# Mutations in a minibinder for a GNAT-family acyltransferase

Target, a predicted GNAT-family N-acyltransferase from Alteromonadaceae: MIYSIEAVRWHTARPHLEALRRTVFVLEWQLPESAEFDELDTDAHHVLVIGENKKPIATGRLTQTGELGRIAVLRGYRNMTVYKTLFSALLKLASVNNIQQVKVQSALESVEYHQTRGFKPEGPVFMEAGVPMQKMVCQLTKFDLPDVEHIH

Starting design, a 78-residue minibinder: RRRRFRSRFSAEELEELLFTFLAMLFSGGSSGRFYRRRLEYFAEQVARVVRGYDDDDDDNPLVRLLYRFVRRFLRRRR

This is the structural model for those sequences.
């Protein structure tokens, strides 16, 4: 299957972005609707992955400071091809927008995993809603996507 | 070659689960606020699909992290 990519902005693609996030975060993960949106969405860069019949099947966000987030992929499309397509598009957006590194906010217990993907801690550990968190950063050229096709 | 629970789950089910987990790991921003809820959902999905999976058989860092979280989370629920 070949997927297409659309780099979009919030105001032009809001219904598609919200529908994907609602399906995954609210309906599937049963988070409150406030989990769908924050103030960074309006100025962030967004990606839509388009499947057969022009159906949007995945989305991701890259903020203006380089933070990756808001990853929503519909069931049935959660595979290596869609993953590589989505993250490659986000990294390309970072490059064309002169964002030199990508960032994540990691729970402390996930820091080691992100380090295997090229991320490094930046700044101190902080608490958010009772969870110890660590900002992690990765140069665009060092980001290593997981390869799950060799699972034993 | 290591043993696997063949009838318990397929490579496709594991792949979908791992990519769901991967998406959750990269959902930054206010992730601390919803972190515990997302882990609860994820642990429930894993318990349905990968019951009996032996993480000794896998050298994939994502798989090891996934299994470590699931065991820790399930151990805390009583």

The site on the target included aromatic residues (Trp29, Tyr83, Phe87, Tyr113, Phe119), a loop running from Arg70 to Asn79, and a patch around Val131. The binder's first helix made most of the starting contacts, supported by its second and third. All structures and changes in binding came from computational assessment of predicted complexes, and none was measured. Every mutation was in the binder, and each trial was compared with the parent sequence, meaning the best design up to that point.

1. A23Q+S31N gave a better predicted binder and became the parent sequence. Ala23 had touched only target Ile71. The longer Gln23 also reached Trp29, Ala72, Val73 and Tyr83 and hydrogen-bonded to the Val73 backbone. Position 31 made little contact in either form, so the glutamine was the likelier contributor, although it was not tested alone.

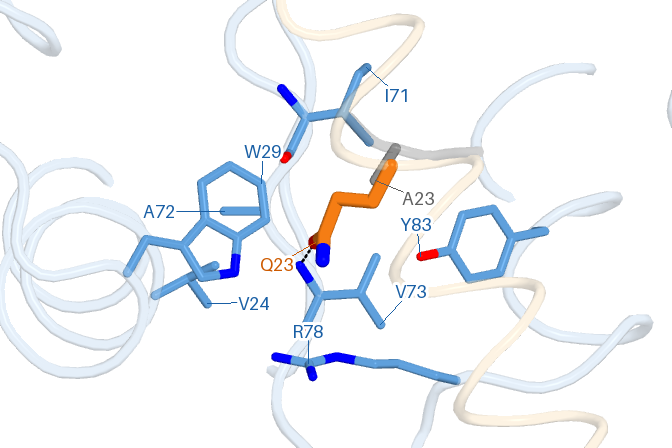
A23Q near target Trp29, Ile71, Val73 and Tyr83, with the old side chain gray, the new one orange and target residues blue. In every panel, a dashed line is a polar contact in that particular model; the text counts only contacts that most of the models share.

2. F19L+L25F+R72I was predicted to be harmful. Leu19 kept the contacts of Phe19 with target Arg78, Asn79, Met80 and Tyr83, but lost Val148 and a backbone hydrogen bond to Tyr83. Position 25 moved from target Tyr113 to Ser110, and uncharged Ile72 could not preserve the salt bridge to target Glu109.

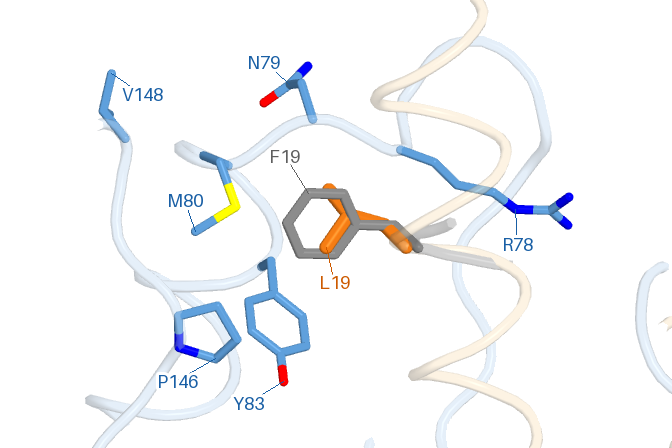
F19L among target Arg78, Asn79, Met80, Tyr83 and Val148.

3. E16I+F34N produced a poorer predicted binder. Glu16 had rested against target Arg75 and Arg78 and hydrogen-bonded to the Gly76 backbone, whereas isoleucine found no stable partner in this basic loop. The small, polar Asn34 only grazed target Leu31, Pro32 and Ala35, which the phenylalanine ring had covered.

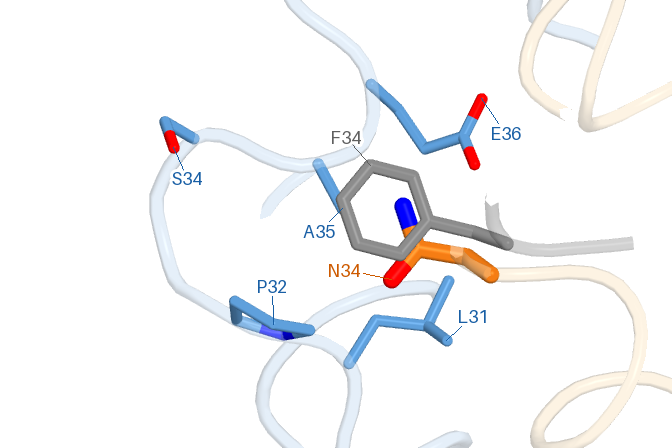
F34N beside target Leu31, Pro32 and Ala35.

4. F26W+Q45E+L62F was predicted to be harmless but brought no gain, so the parent sequence stayed. Trp26 occupied the same pocket as Phe26, lined by target Phe87, Val104, His114, Phe119 and Phe143, and added an Arg117 contact and a hydrogen bond to Tyr113. The binder moved, with position 62 exchanging target Tyr113 for Val148. Position 45 remained outside the interface.

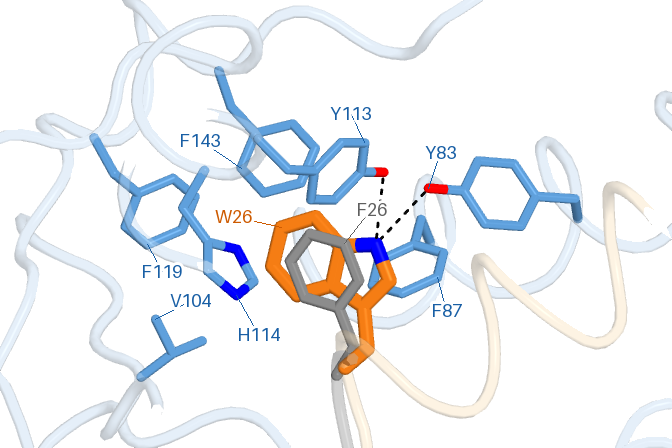
F26W among target Phe87, Val104, Tyr113, His114, Phe119 and Phe143.

5. L22P+S27N+G32P yielded a far better predicted binder and was carried forward. Ser27 had hydrogen-bonded to the backbone of target Ile71, while Asn27 bonded to both Arg70 and Ile71 and also touched Phe25. Pro32 lay against target Glu128, Val131 and Met133, which glycine had only brushed. Pro22 kept target Tyr83 but gave up Tyr113 and Pro146, and the binder settled in a new position where Phe26 also reached target Leu68. Added backbone bonding and the rigidity of proline may both have helped, but their effects were not separated.

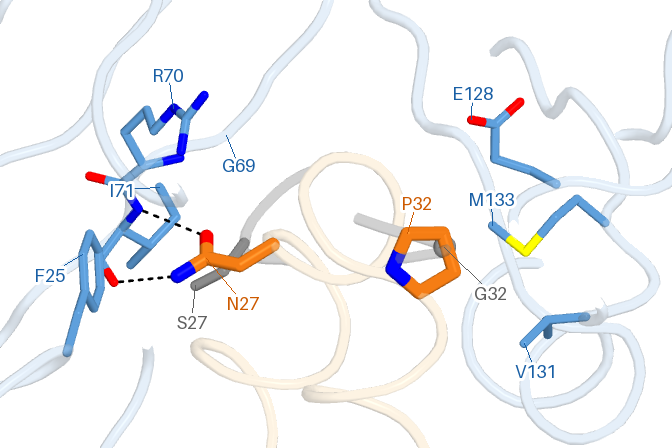
S27N and G32P with target Phe25, Arg70, Ile71, Glu128, Val131 and Met133.

6. M24L+R36M left predicted binding about the same and was not kept. Leucine took over methionine's contact with target Trp29. Met36 lost the salt bridge to target Glu109 but retained Val131 and gained Ala107, so nonpolar contact may have offset the lost charge pair.

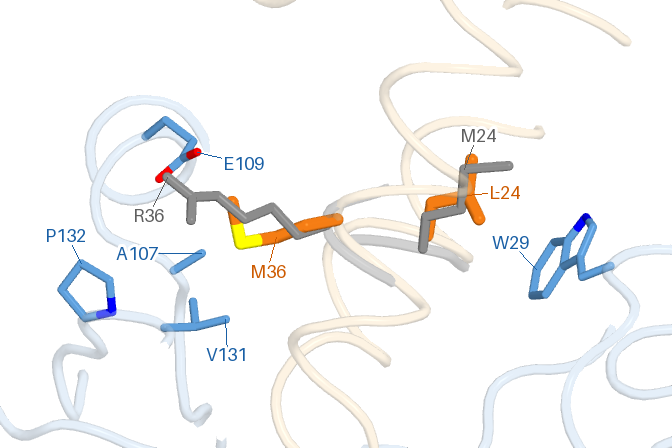
R36M and M24L with target Trp29, Ala107, Glu109 and Val131.

7. F19M+F34A was predicted to be very harmful. Met19 retained the partners of Phe19 and added target Val148, while Ala34 lost target Leu31 and Pro32 and touched only Ala35. The binder was displaced, and its Glu15 and Glu16 lost their hydrogen bonds to the backbone of target Met80 and Gly76. The two rings may have helped hold it in place.

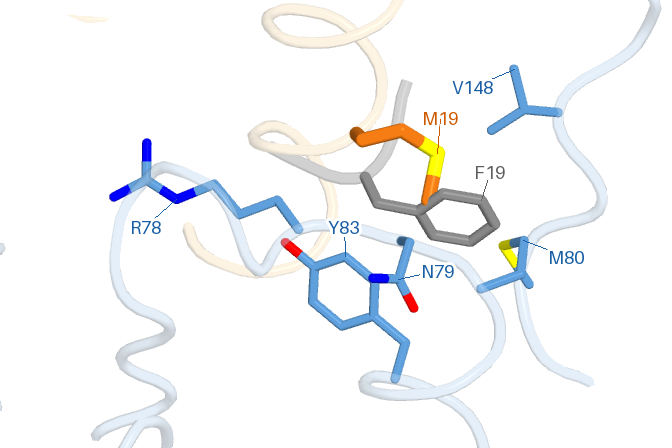
F19M beside target Arg78, Asn79, Met80, Tyr83 and Val148.

8. M24L+L62F+F69M made a better predicted binder, which became the parent sequence. The three positions kept their respective target partners, Trp29, Val148 and Tyr113, and binder Asn31 lost a hydrogen bond to the backbone of target Ala35. These contacts did not explain the gain.

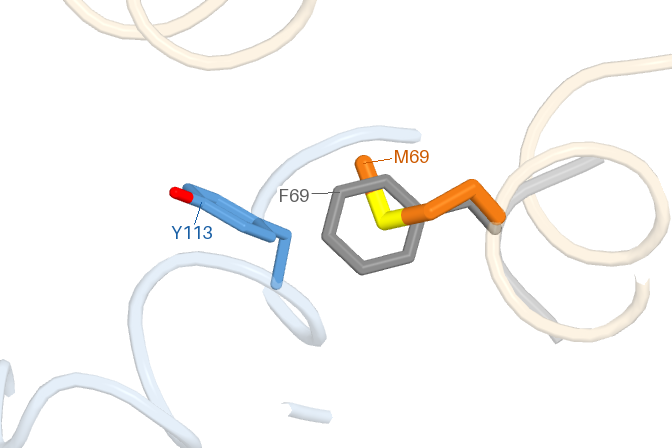
F69M next to target Tyr113.

9. G29S+F34A+Y35I resulted in a much poorer predicted binder. Ser29 gained a hydrogen bond to target Glu67, but both aromatic contacts with target Trp29 disappeared: Ala34 kept only Leu31, and Ile35 lay against Glu128 and Val131 instead. The binder changed position, and its Glu15 and Glu16 again lost their hydrogen bonds to the target backbone.

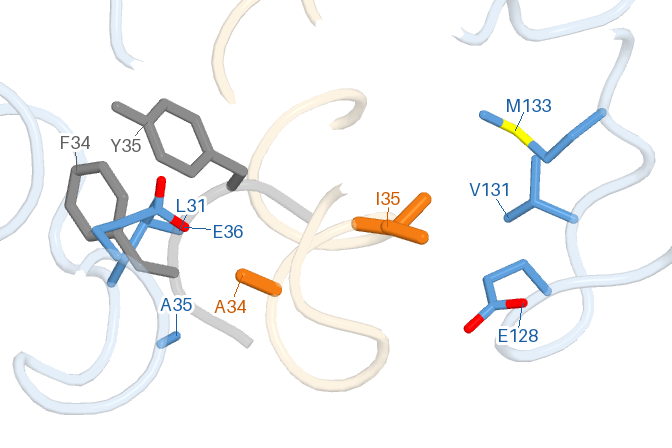
Y35I and F34A near target Leu31, Glu128 and Val131, with the old binder superimposed on the new pose.

10. F19M+F34A, now on the newer parent sequence, was again predicted to be very harmful. Met19 traded target Ile151 for Pro146 and Val148 and gained a backbone hydrogen bond to Tyr83. Ala34 lost target Trp29 and scarcely reached Leu31. The longer contact list at position 19 evidently did not make up for removing two rings.

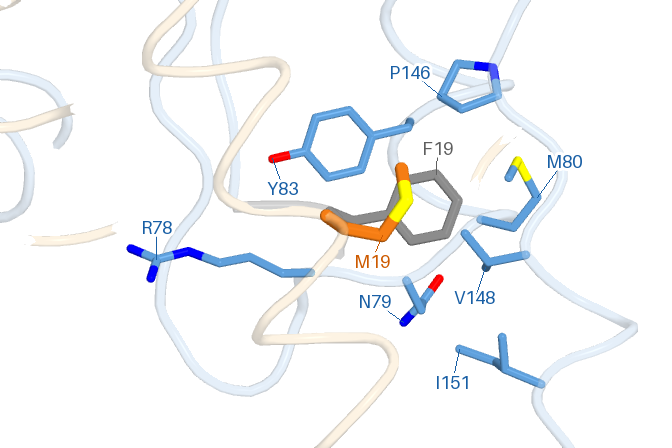
F19M among target Met80, Tyr83, Pro146, Val148 and Ile151.

11. With F19W+L39A+R78Y, the design was a far poorer predicted binder. Trp19 also traded target Ile151 for Pro146 and Val148, but the binder shifted, separating its Glu15 from target Asn79 and Met80 and its Gln23 from target Val73. Binder positions 39 and 78 had little or no target contact before or after. This suggested a poor fit for the larger ring, although effects on the binder's fold could not be excluded.

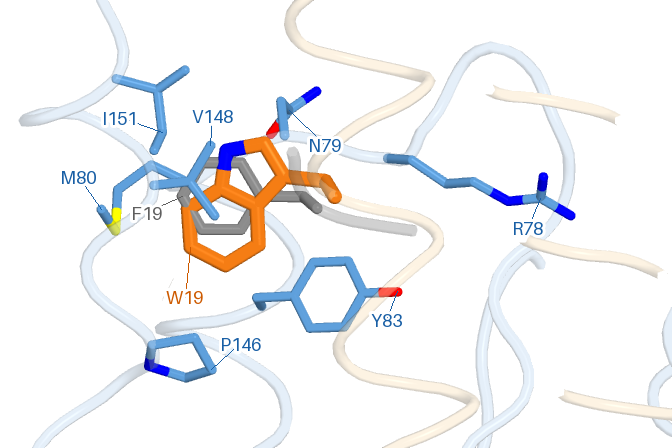
F19W among target Met80, Tyr83, Pro146, Val148 and Ile151.

12. L25I+N31H+R72K was predicted to be harmless, and without a gain it was not adopted. Ile25 stayed on target Tyr113 and touched His114 in place of a backbone hydrogen bond to it. His31 added target Ala35 to the existing Leu31 contact, while Lys72 left target Tyr113 and only skimmed Glu109.

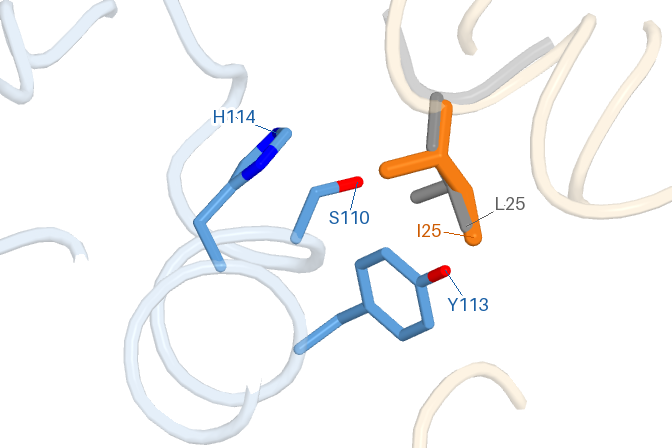
L25I near target Ser110, Tyr113 and His114.

13. E16K+Q23Y+L25M gave a much poorer predicted binder. Lys16 lost target Gly76 and Arg78, as might be expected for a positive charge beside a basic loop. Tyr23 kept only target Trp29, giving up Ile71, Ala72 and the hydrogen bond to Val73. Although the binder moved, Met25 preserved leucine's interactions with target Tyr113 and His114, making the other two mutations the likelier causes.

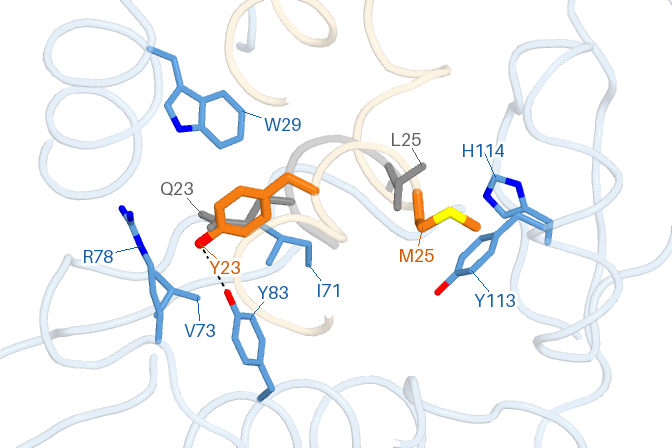
Q23Y and L25M with target Trp29, Ile71, Val73, Tyr113 and His114.

14. F19I+P32I+F34T was predicted to be very harmful. The original residues had engaged three target patches, around Tyr83, Val131 and Trp29 respectively. The mutant could not be placed reliably on the target, so its contacts could not be interpreted.

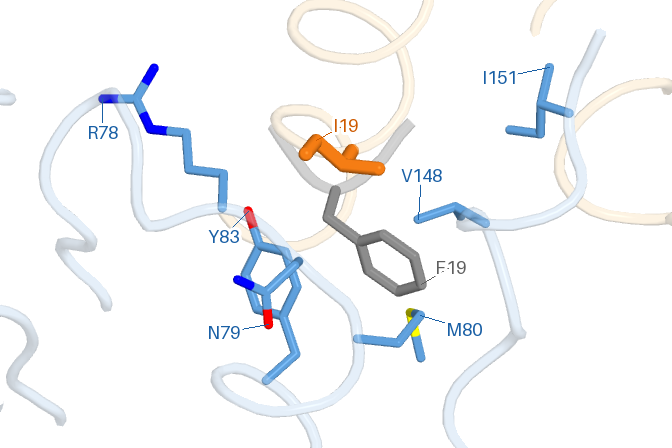
F19I with target Arg78, Asn79, Met80 and Tyr83.

15. F19M+F26W+L65S was a far poorer predicted binder. Met19 and Ser65 both lost target Ile151. Trp26 again gained target Arg117 and a hydrogen bond to Tyr113, but lost Leu68, while binder Gln23 came away from target Ile71 and Ala72. Tryptophan had been tolerated in trial 4 on an earlier parent sequence, so its share of the loss was uncertain.

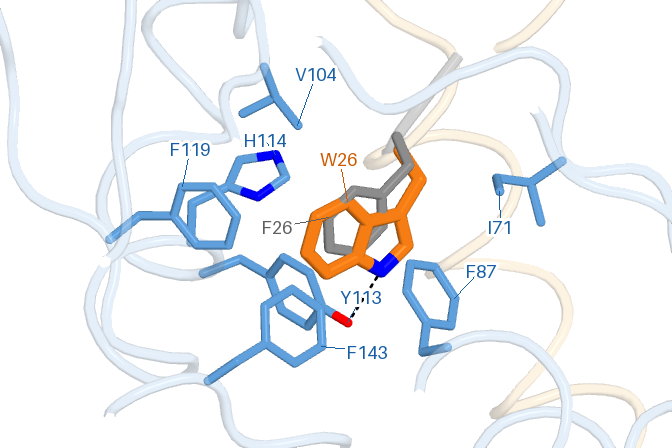
F26W among target Phe87, Val104, Tyr113, His114, Phe119 and Phe143.

16. F26D+F73R was predicted to be very harmful. Asp26 formed hydrogen bonds to target Tyr83 and Tyr113 and a salt bridge to Arg117, but abandoned the nonpolar pocket wall of Leu68, Phe87, Val104, Phe119 and Phe143. Arg73 left target Ser110 to pair with Glu109, and the binder shifted. The new polar interactions probably could not replace a buried aromatic ring.

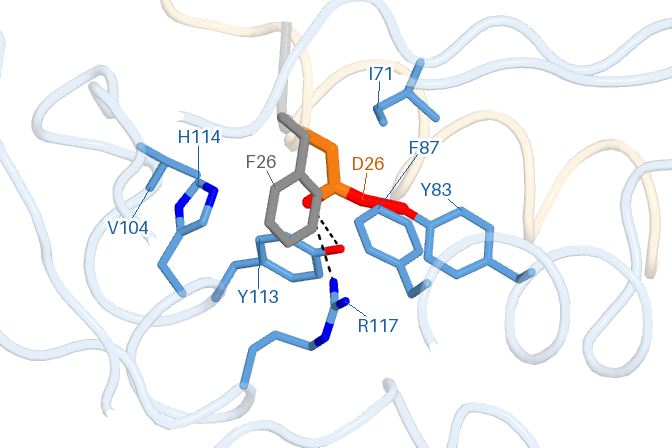
F26D near target Tyr83, Phe87, Tyr113 and Arg117.

17. L24Y+F73Y led to a much poorer predicted binder. Tyr24 lost leucine's contact with target Trp29, and Tyr73 lost target Ser110. The binder was repositioned, which broke the salt bridge between its Arg36 and target Glu109. Tyrosine may have been too bulky or polar at one or both positions.

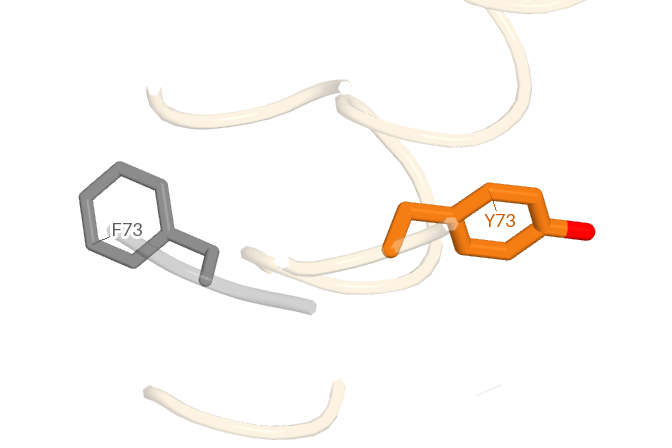
F73Y with the old binder superimposed on the new pose and no target residue close enough to be drawn.

The best design came from trial 8 and combined L22P+A23Q+M24L+S27N+S31N+G32P+L62F+F69M. It was a far better predicted binder than the starting design, with a confidently modelled interface.

Final design: RRRRFRSRFSAEELEELLFTFPQLLFNGGSNPRFYRRRLEYFAEQVARVVRGYDDDDDDNPFVRLLYRMVRRFLRRRR

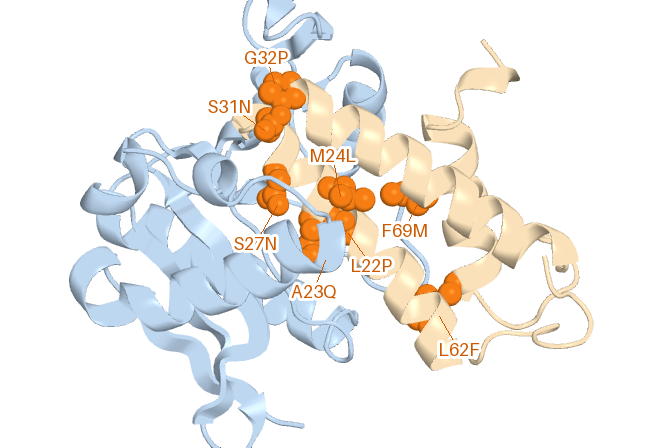
The final complex, with the target pale blue, the binder pale orange and side chains that differ from the start as orange spheres.

Because mutations were always combined, preferences at single positions remained inferences. The predictions favored three phenylalanines in the binder: Phe26 in the target pocket around Phe87 and Phe119, Phe19 against target Met80 and Tyr83, and Phe34 on target Trp29 and Leu31. They also favored polar side chains that bonded to the target backbone, namely Gln23 to Val73, Asn27 to Arg70 and Ile71, Glu16 to Gly76 and Glu15 to Met80. The best design further had prolines at binder positions 22 and 32, against target Tyr83 and Val131 respectively, and nonpolar residues at 62 and 69, against target Val148 and Tyr113. Leucine or methionine suited position 24, and positions 25, 31, 36 and 72 tolerated some variation.

The predictions argued against replacing binder Phe19, shrinking Phe34, putting aspartate at 26, losing the glutamate at 16, or introducing tyrosine at 23 or at 24 and 73. Extra contacts were not favored when they came at the cost of the aromatic anchors or the hydrogen bonds to the target's Arg70 to Asn79 loop.